# An antibody Fv against rare lipoprotein A

The surface of rare lipoprotein A that this antibody Fv covers consists of several strands and an adjoining loop, with hydrophobic and charged side chains close together. All structures and binding outcomes described here come from computation, not measurement.

Target sequence: MLKYKSIIILCALLVINANVQAKQIIHKLHGTASWYSYQKGNRSHKTASGEIFSPHKLTAAHKTLPFGTKVLVTNLDNRQSVLVTITDRGPFIKGRVVDLSKAAALKIGIKGIQKVSMQIVS

Starting design: VH: QVKLVQSGAEVKKPGASVKVSCKASGYTFTDHWTAWVRQAPGQGLEWIGEIKPKRGKTNYAQKFQGRATMTADTSTSTVYMELSSLRSEDTAVYYCARMSIYTLYYAVWGQGTTVTVSS VL: DIQMTQSPSSLSASVGDRVTITCQASQDVSYVLNWYQQKPGKAPKLLIYYIKKLQSGVPSRFSGSGSGTDYTFTISSLQPEDIATYYCQQSSGLTTTFGGGTKVEIK

Modelled complex:
Amino acid sequence: MLKYKSIIILCALLVINANVQAKQIIHKLHGTASWYSYQKGNRSHKTASGEIFSPHKLTAAHKTLPFGTKVLVTNLDNRQSVLVTITDRGPFIKGRVVDLSKAAALKIGIKGIQKVSMQIVS
Amino acid sequence: QVKLVQSGAEVKKPGASVKVSCKASGYTFTDHWTAWVRQAPGQGLEWIGEIKPKRGKTNYAQKFQGRATMTADTSTSTVYMELSSLRSEDTAVYYCARMSIYTLYYAVWGQGTTVTVSS
Amino acid sequence: DIQMTQSPSSLSASVGDRVTITCQASQDVSYVLNWYQQKPGKAPKLLIYYIKKLQSGVPSRFSGSGSGTDYTFTISSLQPEDIATYYCQQSSGLTTTFGGGTKVEIK
């Protein structure tokens, strides 16, 4: 009897932990996006993933998604989309869900702060 | 539940216009794209265009530019599609479908409205 | 507008057969390639989105693959209830385009 009670408690803890993990992978899939301002003297920057930032690669920063995650970012005004790789952390501004490289922003017509949606692809 | 309910069948003569309605429920109507897709008898799906009701922003397939007009009534959560200068080739079932502002697919469809154009 | 070329236009297969349908886009659709099933007299039903993701409640015998301009839809073991017409669809820009459809029948 005590052995079965311990198994039930362990199973409940596993279910609680799985729910916490599910909440941690449920990311806000819409909000606003901005992009890195590229200037010659400002581009030398190591991202949180350890990679050297390049404004020409299709990359993005996100608060919590694993590095290497592929995300489809859609400009909600023109419905243009670009696939980016998460390589950096941030932005840490309320409502801002992603910061794009310059190449990614140009590809979907983002010039400033813009409403976007995200879809995790891989 | 997200739901799209369309107006009933229409019979029109060539040269007339038709206006089909699509009433939405179960979601924030103004924030989502509503598309119109038609299907002629024995034929495939043909996208006509879409509207986002909040500001009435529209996108039309090139084939329908100038002939199709989409409007929205936010007080009734209803989208309208008007097709002018009807021809027999416009005989089809007309569907409305919702594209969420967060996704790029049509998971929710109306039941279809049959429009018949005959002399 | 992006053109979608779907083939074949029709096919007949036996229960249990593997069925393969292809779509070719006139340009890269950036993962925005979806597959629908339509039965006579009914609205289309989403089966697969973003190339390979199964919609909720869709059996695992349905799958999608591809990249760039070339995409494939597969039914691994055809069932009687899979008699339908299948459409690919892209929405990677300002307009949406459907393929011409593939009518699938049982021999």

Numbering is sequential along each chain, and residues without a VH or VL label belong to the target. At the start, VH E50 forms a salt bridge with R79, VH K52 and VH K57 hydrogen-bond to the loop backbone at L76 and D77, and VL side chains rest on L72, Q119 and V121. Each trial is compared with the template, the best design up to that point.

## The target loop and neighbouring strands

Trial 1 combines VH W33F with VL Y50F and outperforms the starting design in silico, becoming the template. VH W33 has no steady contact, whereas the smaller phenylalanine packs against N78 and R79, perhaps fitting better beside the loop. VL F50 keeps the tyrosine's contacts with L72 and Q119. Elsewhere, VH Y102 gains L76, the VL S91 backbone hydrogen-bonds to R79, and VH L104 loses its packing on R79. Neither replacement can be credited alone.

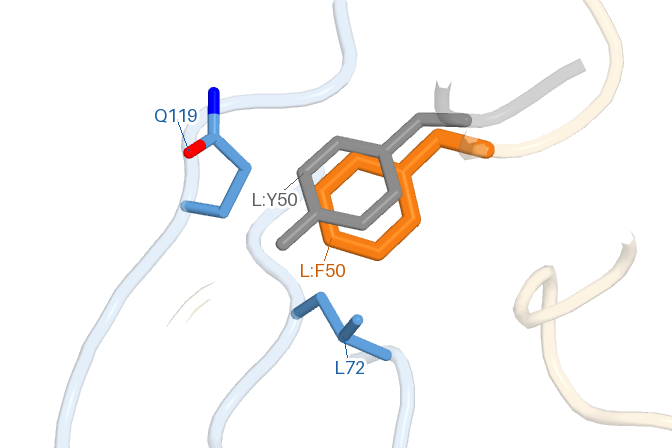
VL Y50F beside L72 and Q119, with the old side chain gray, the new one orange and target residues blue. Only one of the repeated predictions is pictured each time, with dashes for its possible hydrogen bonds; the text goes by what most predictions agree on, which may be fewer bonds.

In trial 2, VH L104V with VL S30G is predicted to be severely damaging. In the template, VH L104 lies against T74, while VL S30 only grazes L72, S81 and K107. The variant cannot be placed reliably on the target. Valine may be too short to reach T74, though glycine could also loosen its own loop.

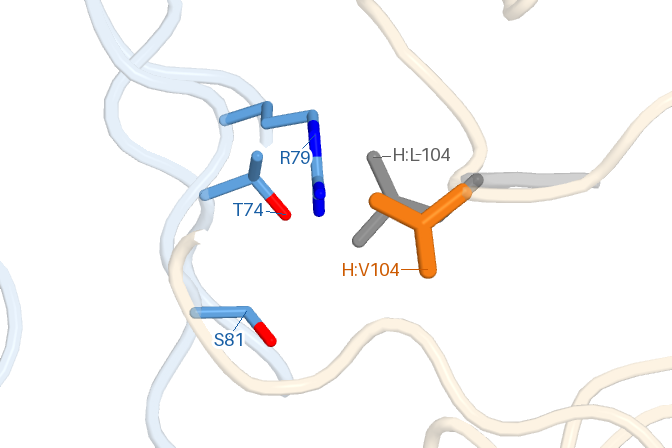
VH L104V overlaid on the template's pose, near T74, R79 and S81.

Trial 3, pairing VH F33Y with VL Y31R, underperforms by a wide margin in silico. The original rings pack on N78 and R79 (VH F33) and on V121 (VL Y31), and no dependable binding mode emerges after the change. An added hydroxyl might crowd the loop, or a charged arginine might suit the valine poorly.

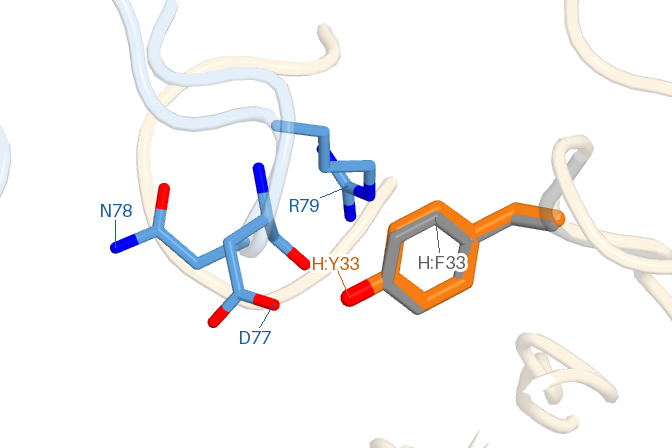
VH F33Y overlaid on the template's pose, near D77, N78 and R79.

VH Y102D, in trial 4, is predicted to be tolerated, with no clear gain. Tyrosine packing on H30, L76 and S117 gives way to a hydrogen bond with H30, and VL Y31 gains one to the V121 backbone. The polar contacts may offset the lost ring. The template is unchanged.

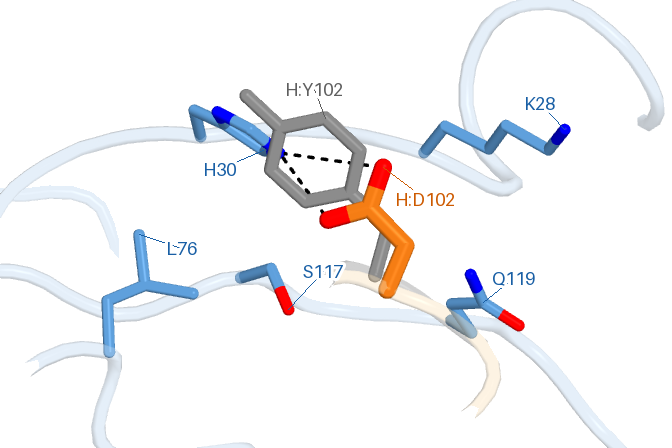
VH Y102D among H30, L76, S117 and Q119.

## Around R79 and S81

Trial 5 introduces VH E50F and VL G93K, a pair predicted to be highly damaging. In the template, VH E50 both packs and pairs its charge with R79, and the VL G93 backbone hydrogen-bonds to the same arginine. The variant's placement is uncertain. Removing a negative charge and adding a positive one near R79 could each contribute.

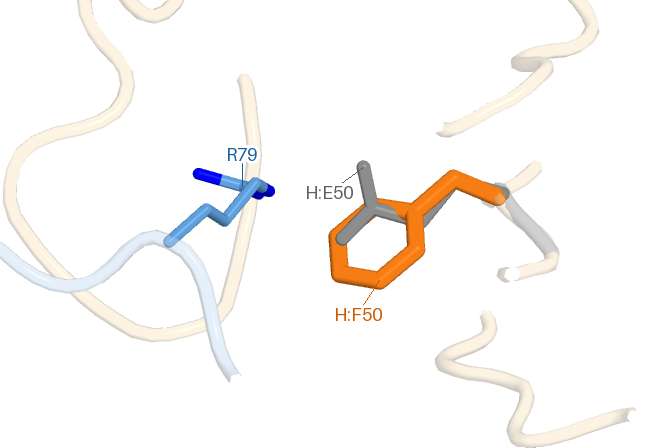
VH E50F overlaid on the template's pose beside R79.

For trial 6, VL S30N performs about as well as the template in silico and is not carried forward. Serine makes only glancing contact, while asparagine hydrogen-bonds to S81, including its backbone. Such bonds may merely replace bonds to water.

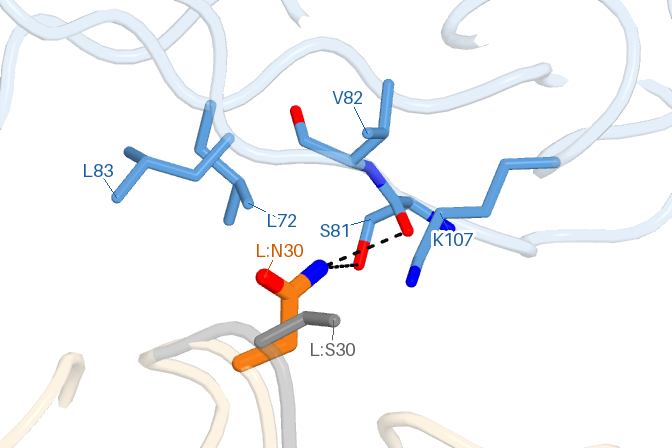
VL S30N near L72, S81, V82 and K107.

VH E50Y with VH I101V strongly underperforms in silico in trial 7. VH I101 only brushes T74, L76 and S117, but VH E50 supplies the salt bridge to R79, and the variant has no reliable position on the target. Both aromatic replacements of this glutamate accompany large losses, suggesting that its charge matters, although neither is tested alone.

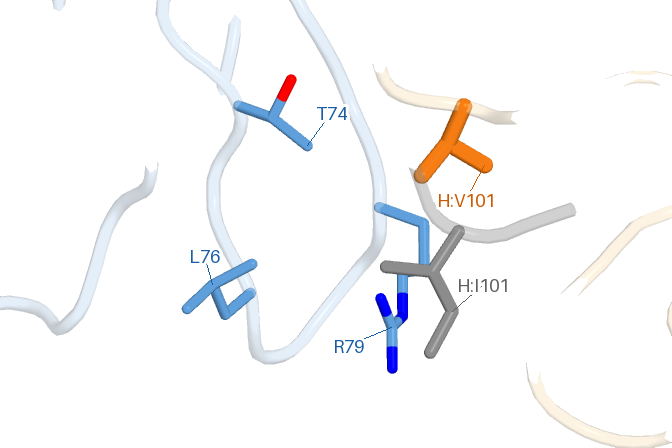
VH I101V near T74, L76 and R79.

## The strand face from L72 to V121

Trial 8 joins VL F50Y to VL K53A and is predicted to be damaging. The restored tyrosine keeps L72 and Q119 and adds V121, but alanine cannot make the lysine's hydrogen bond to the I120 backbone. The loop contacts also weaken: VH F33 loses N78, and VH K52 and VH Y102 lose L76. The lost hydrogen bond is a plausible cause, but the returning hydroxyl may share the blame.

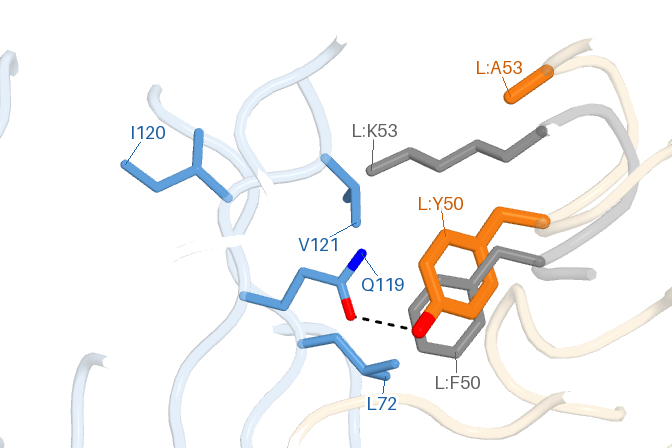
VL F50Y and VL K53A beside L72, Q119, I120 and V121.

On its own, VH L104T underperforms drastically in silico in trial 9. Leucine packs against T74, whereas the threonine variant yields no trustworthy arrangement of the complex. Threonine and the valine of trial 2 are both shorter and branch close to the backbone, so leucine's reach or shape appears important.

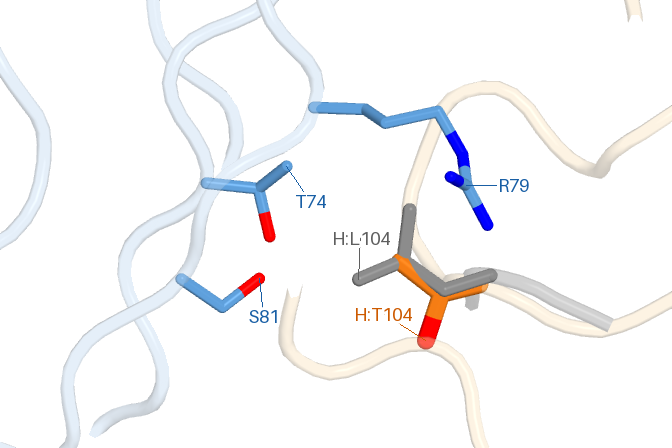
VH L104T near T74, R79 and S81.

The prediction for VH Y102P, in trial 10, is essentially neutral, and the template stays. Proline gives up the packing on H30, L76 and S117 and only skims T74, S117 and Q119. Together with the aspartate result, this suggests that the ring is dispensable.

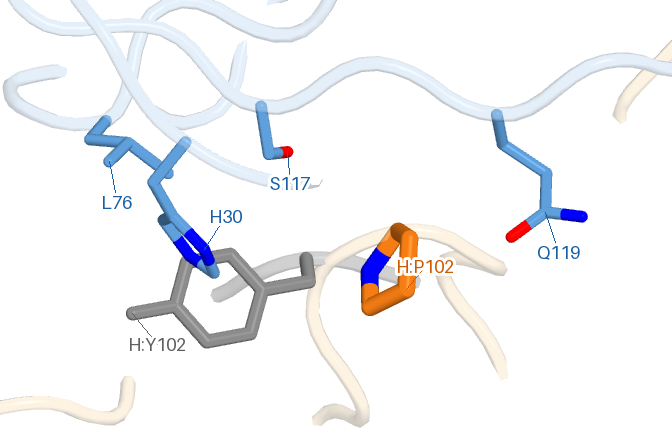
VH Y102P near H30, L76, S117 and Q119.

## R79 and the flanks of the site

In trial 11, VL T96I is predicted to be advantageous and enters the template. Threonine, which hydrogen-bonds to R79 in the starting design, by now has only marginal contact with it; isoleucine packs against it. The VL G93 backbone gains a hydrogen bond to Q80, while VH M99 loses its packing on R79. Arginine has a hydrocarbon stem as well as a charged tip, which may explain why a larger nonpolar neighbour suits it.

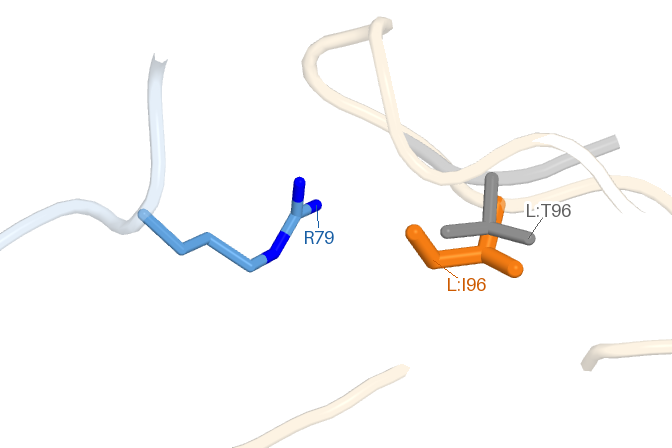
VL T96I beside R79.

Trial 12 applies VH Y102D to the updated template and is level with it in silico. Instead of the tyrosine's contacts with H30, L76 and S117, aspartate hydrogen-bonds to H30 and S117 and packs on H30, while VH I101 gains packing on R79. The exchange again appears even and is not kept.

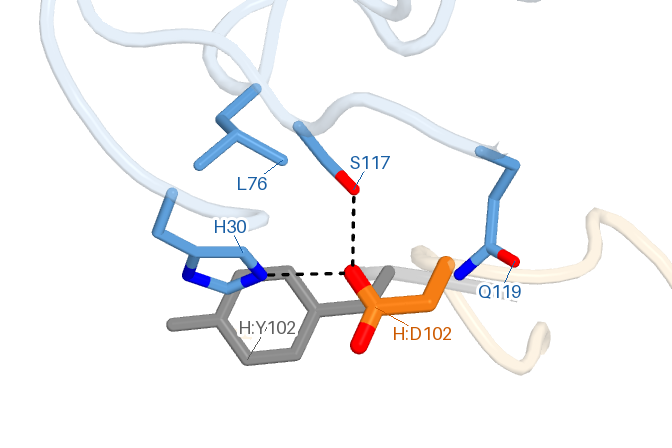
VH Y102D near H30, L76, S117 and Q119.

With VH I101L and VL K53R, trial 13 outperforms the template in silico and replaces it. VH L101 remains peripheral, just brushing T74 and L76. VL K53 only grazes Q119 in this template, whereas arginine hydrogen-bonds to Q119 and the I120 backbone. Its longer reach and broad hydrogen-bonding tip offer the likelier explanation, though the replacements are not separated.

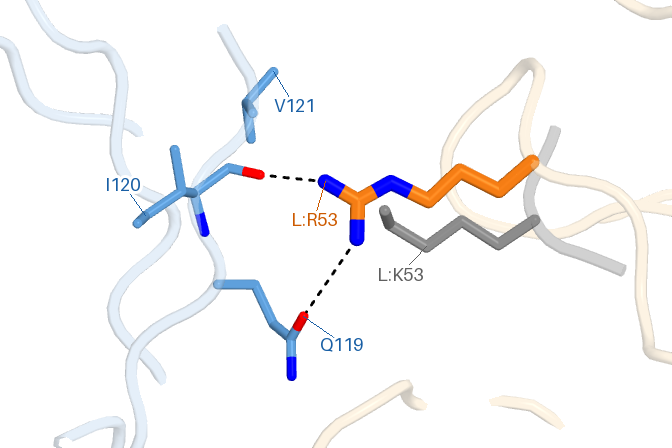
VL K53R beside Q119, I120 and V121.

Trial 14 revisits VL S30N, which is predicted to be tolerated but brings no benefit and is left out. Serine sits loosely near L72 and K107; asparagine hydrogen-bonds to the S81 backbone and packs on V82. The added contacts do not explain the flat result.

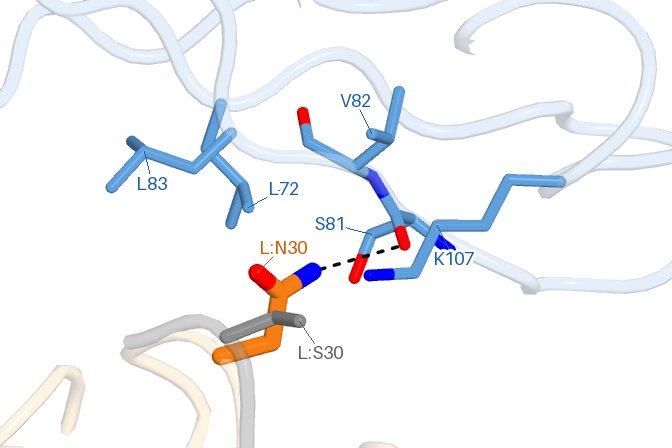
VL S30N among L72, S81, V82 and K107.

## The interface as a whole

The best design comes from trial 13 and carries VH W33F, VH I101L, VL Y50F, VL K53R and VL T96I. It far outperforms the starting design in silico, and its modelled interface is moderately confident.

Final design: VH: QVKLVQSGAEVKKPGASVKVSCKASGYTFTDHFTAWVRQAPGQGLEWIGEIKPKRGKTNYAQKFQGRATMTADTSTSTVYMELSSLRSEDTAVYYCARMSLYTLYYAVWGQGTTVTVSS VL: DIQMTQSPSSLSASVGDRVTITCQASQDVSYVLNWYQQKPGKAPKLLIYFIKRLQSGVPSRFSGSGSGTDYTFTISSLQPEDIATYYCQQSSGLTITFGGGTKVEIK

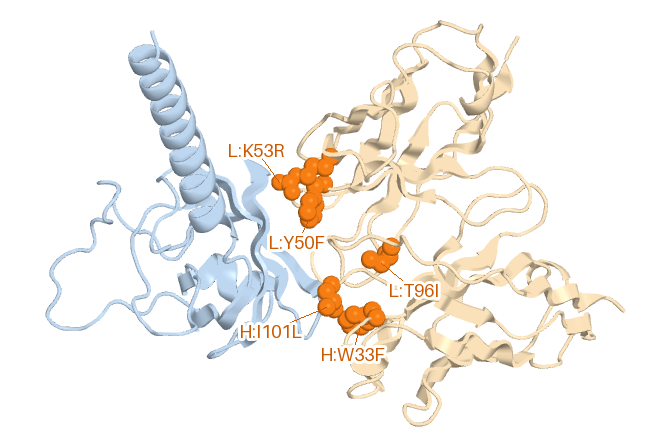
The final complex, with the target pale blue, the binder pale orange and side chains that differ from the start as orange spheres.

The predictions favor a binder built around R79, offering a carboxylate at VH 50, nonpolar packing from VH F33 and VL I96, and backbone hydrogen bonds from VL G93 and VL L94. At the adjoining loop, VH K52 bonds to the L76 and D77 backbone, and VH R55 pairs with D77. On the strands, they favor leucine at VH 104 against T74, hydrophobic cover for L72 and V121 from VL V32, VL F50 and VL Y31, and a long hydrogen-bond donor at VL 53 for Q119 and I120.

VH 102 and VL 30 accept the replacements tried, without predicted gain. The predictions argue against short, branched residues at VH 104. Less directly, since these occur only in pairs, they disfavor aromatics at VH 50, tyrosine at VH 33, alanine at VL 53, and positive charges at VL 31 or VL 93.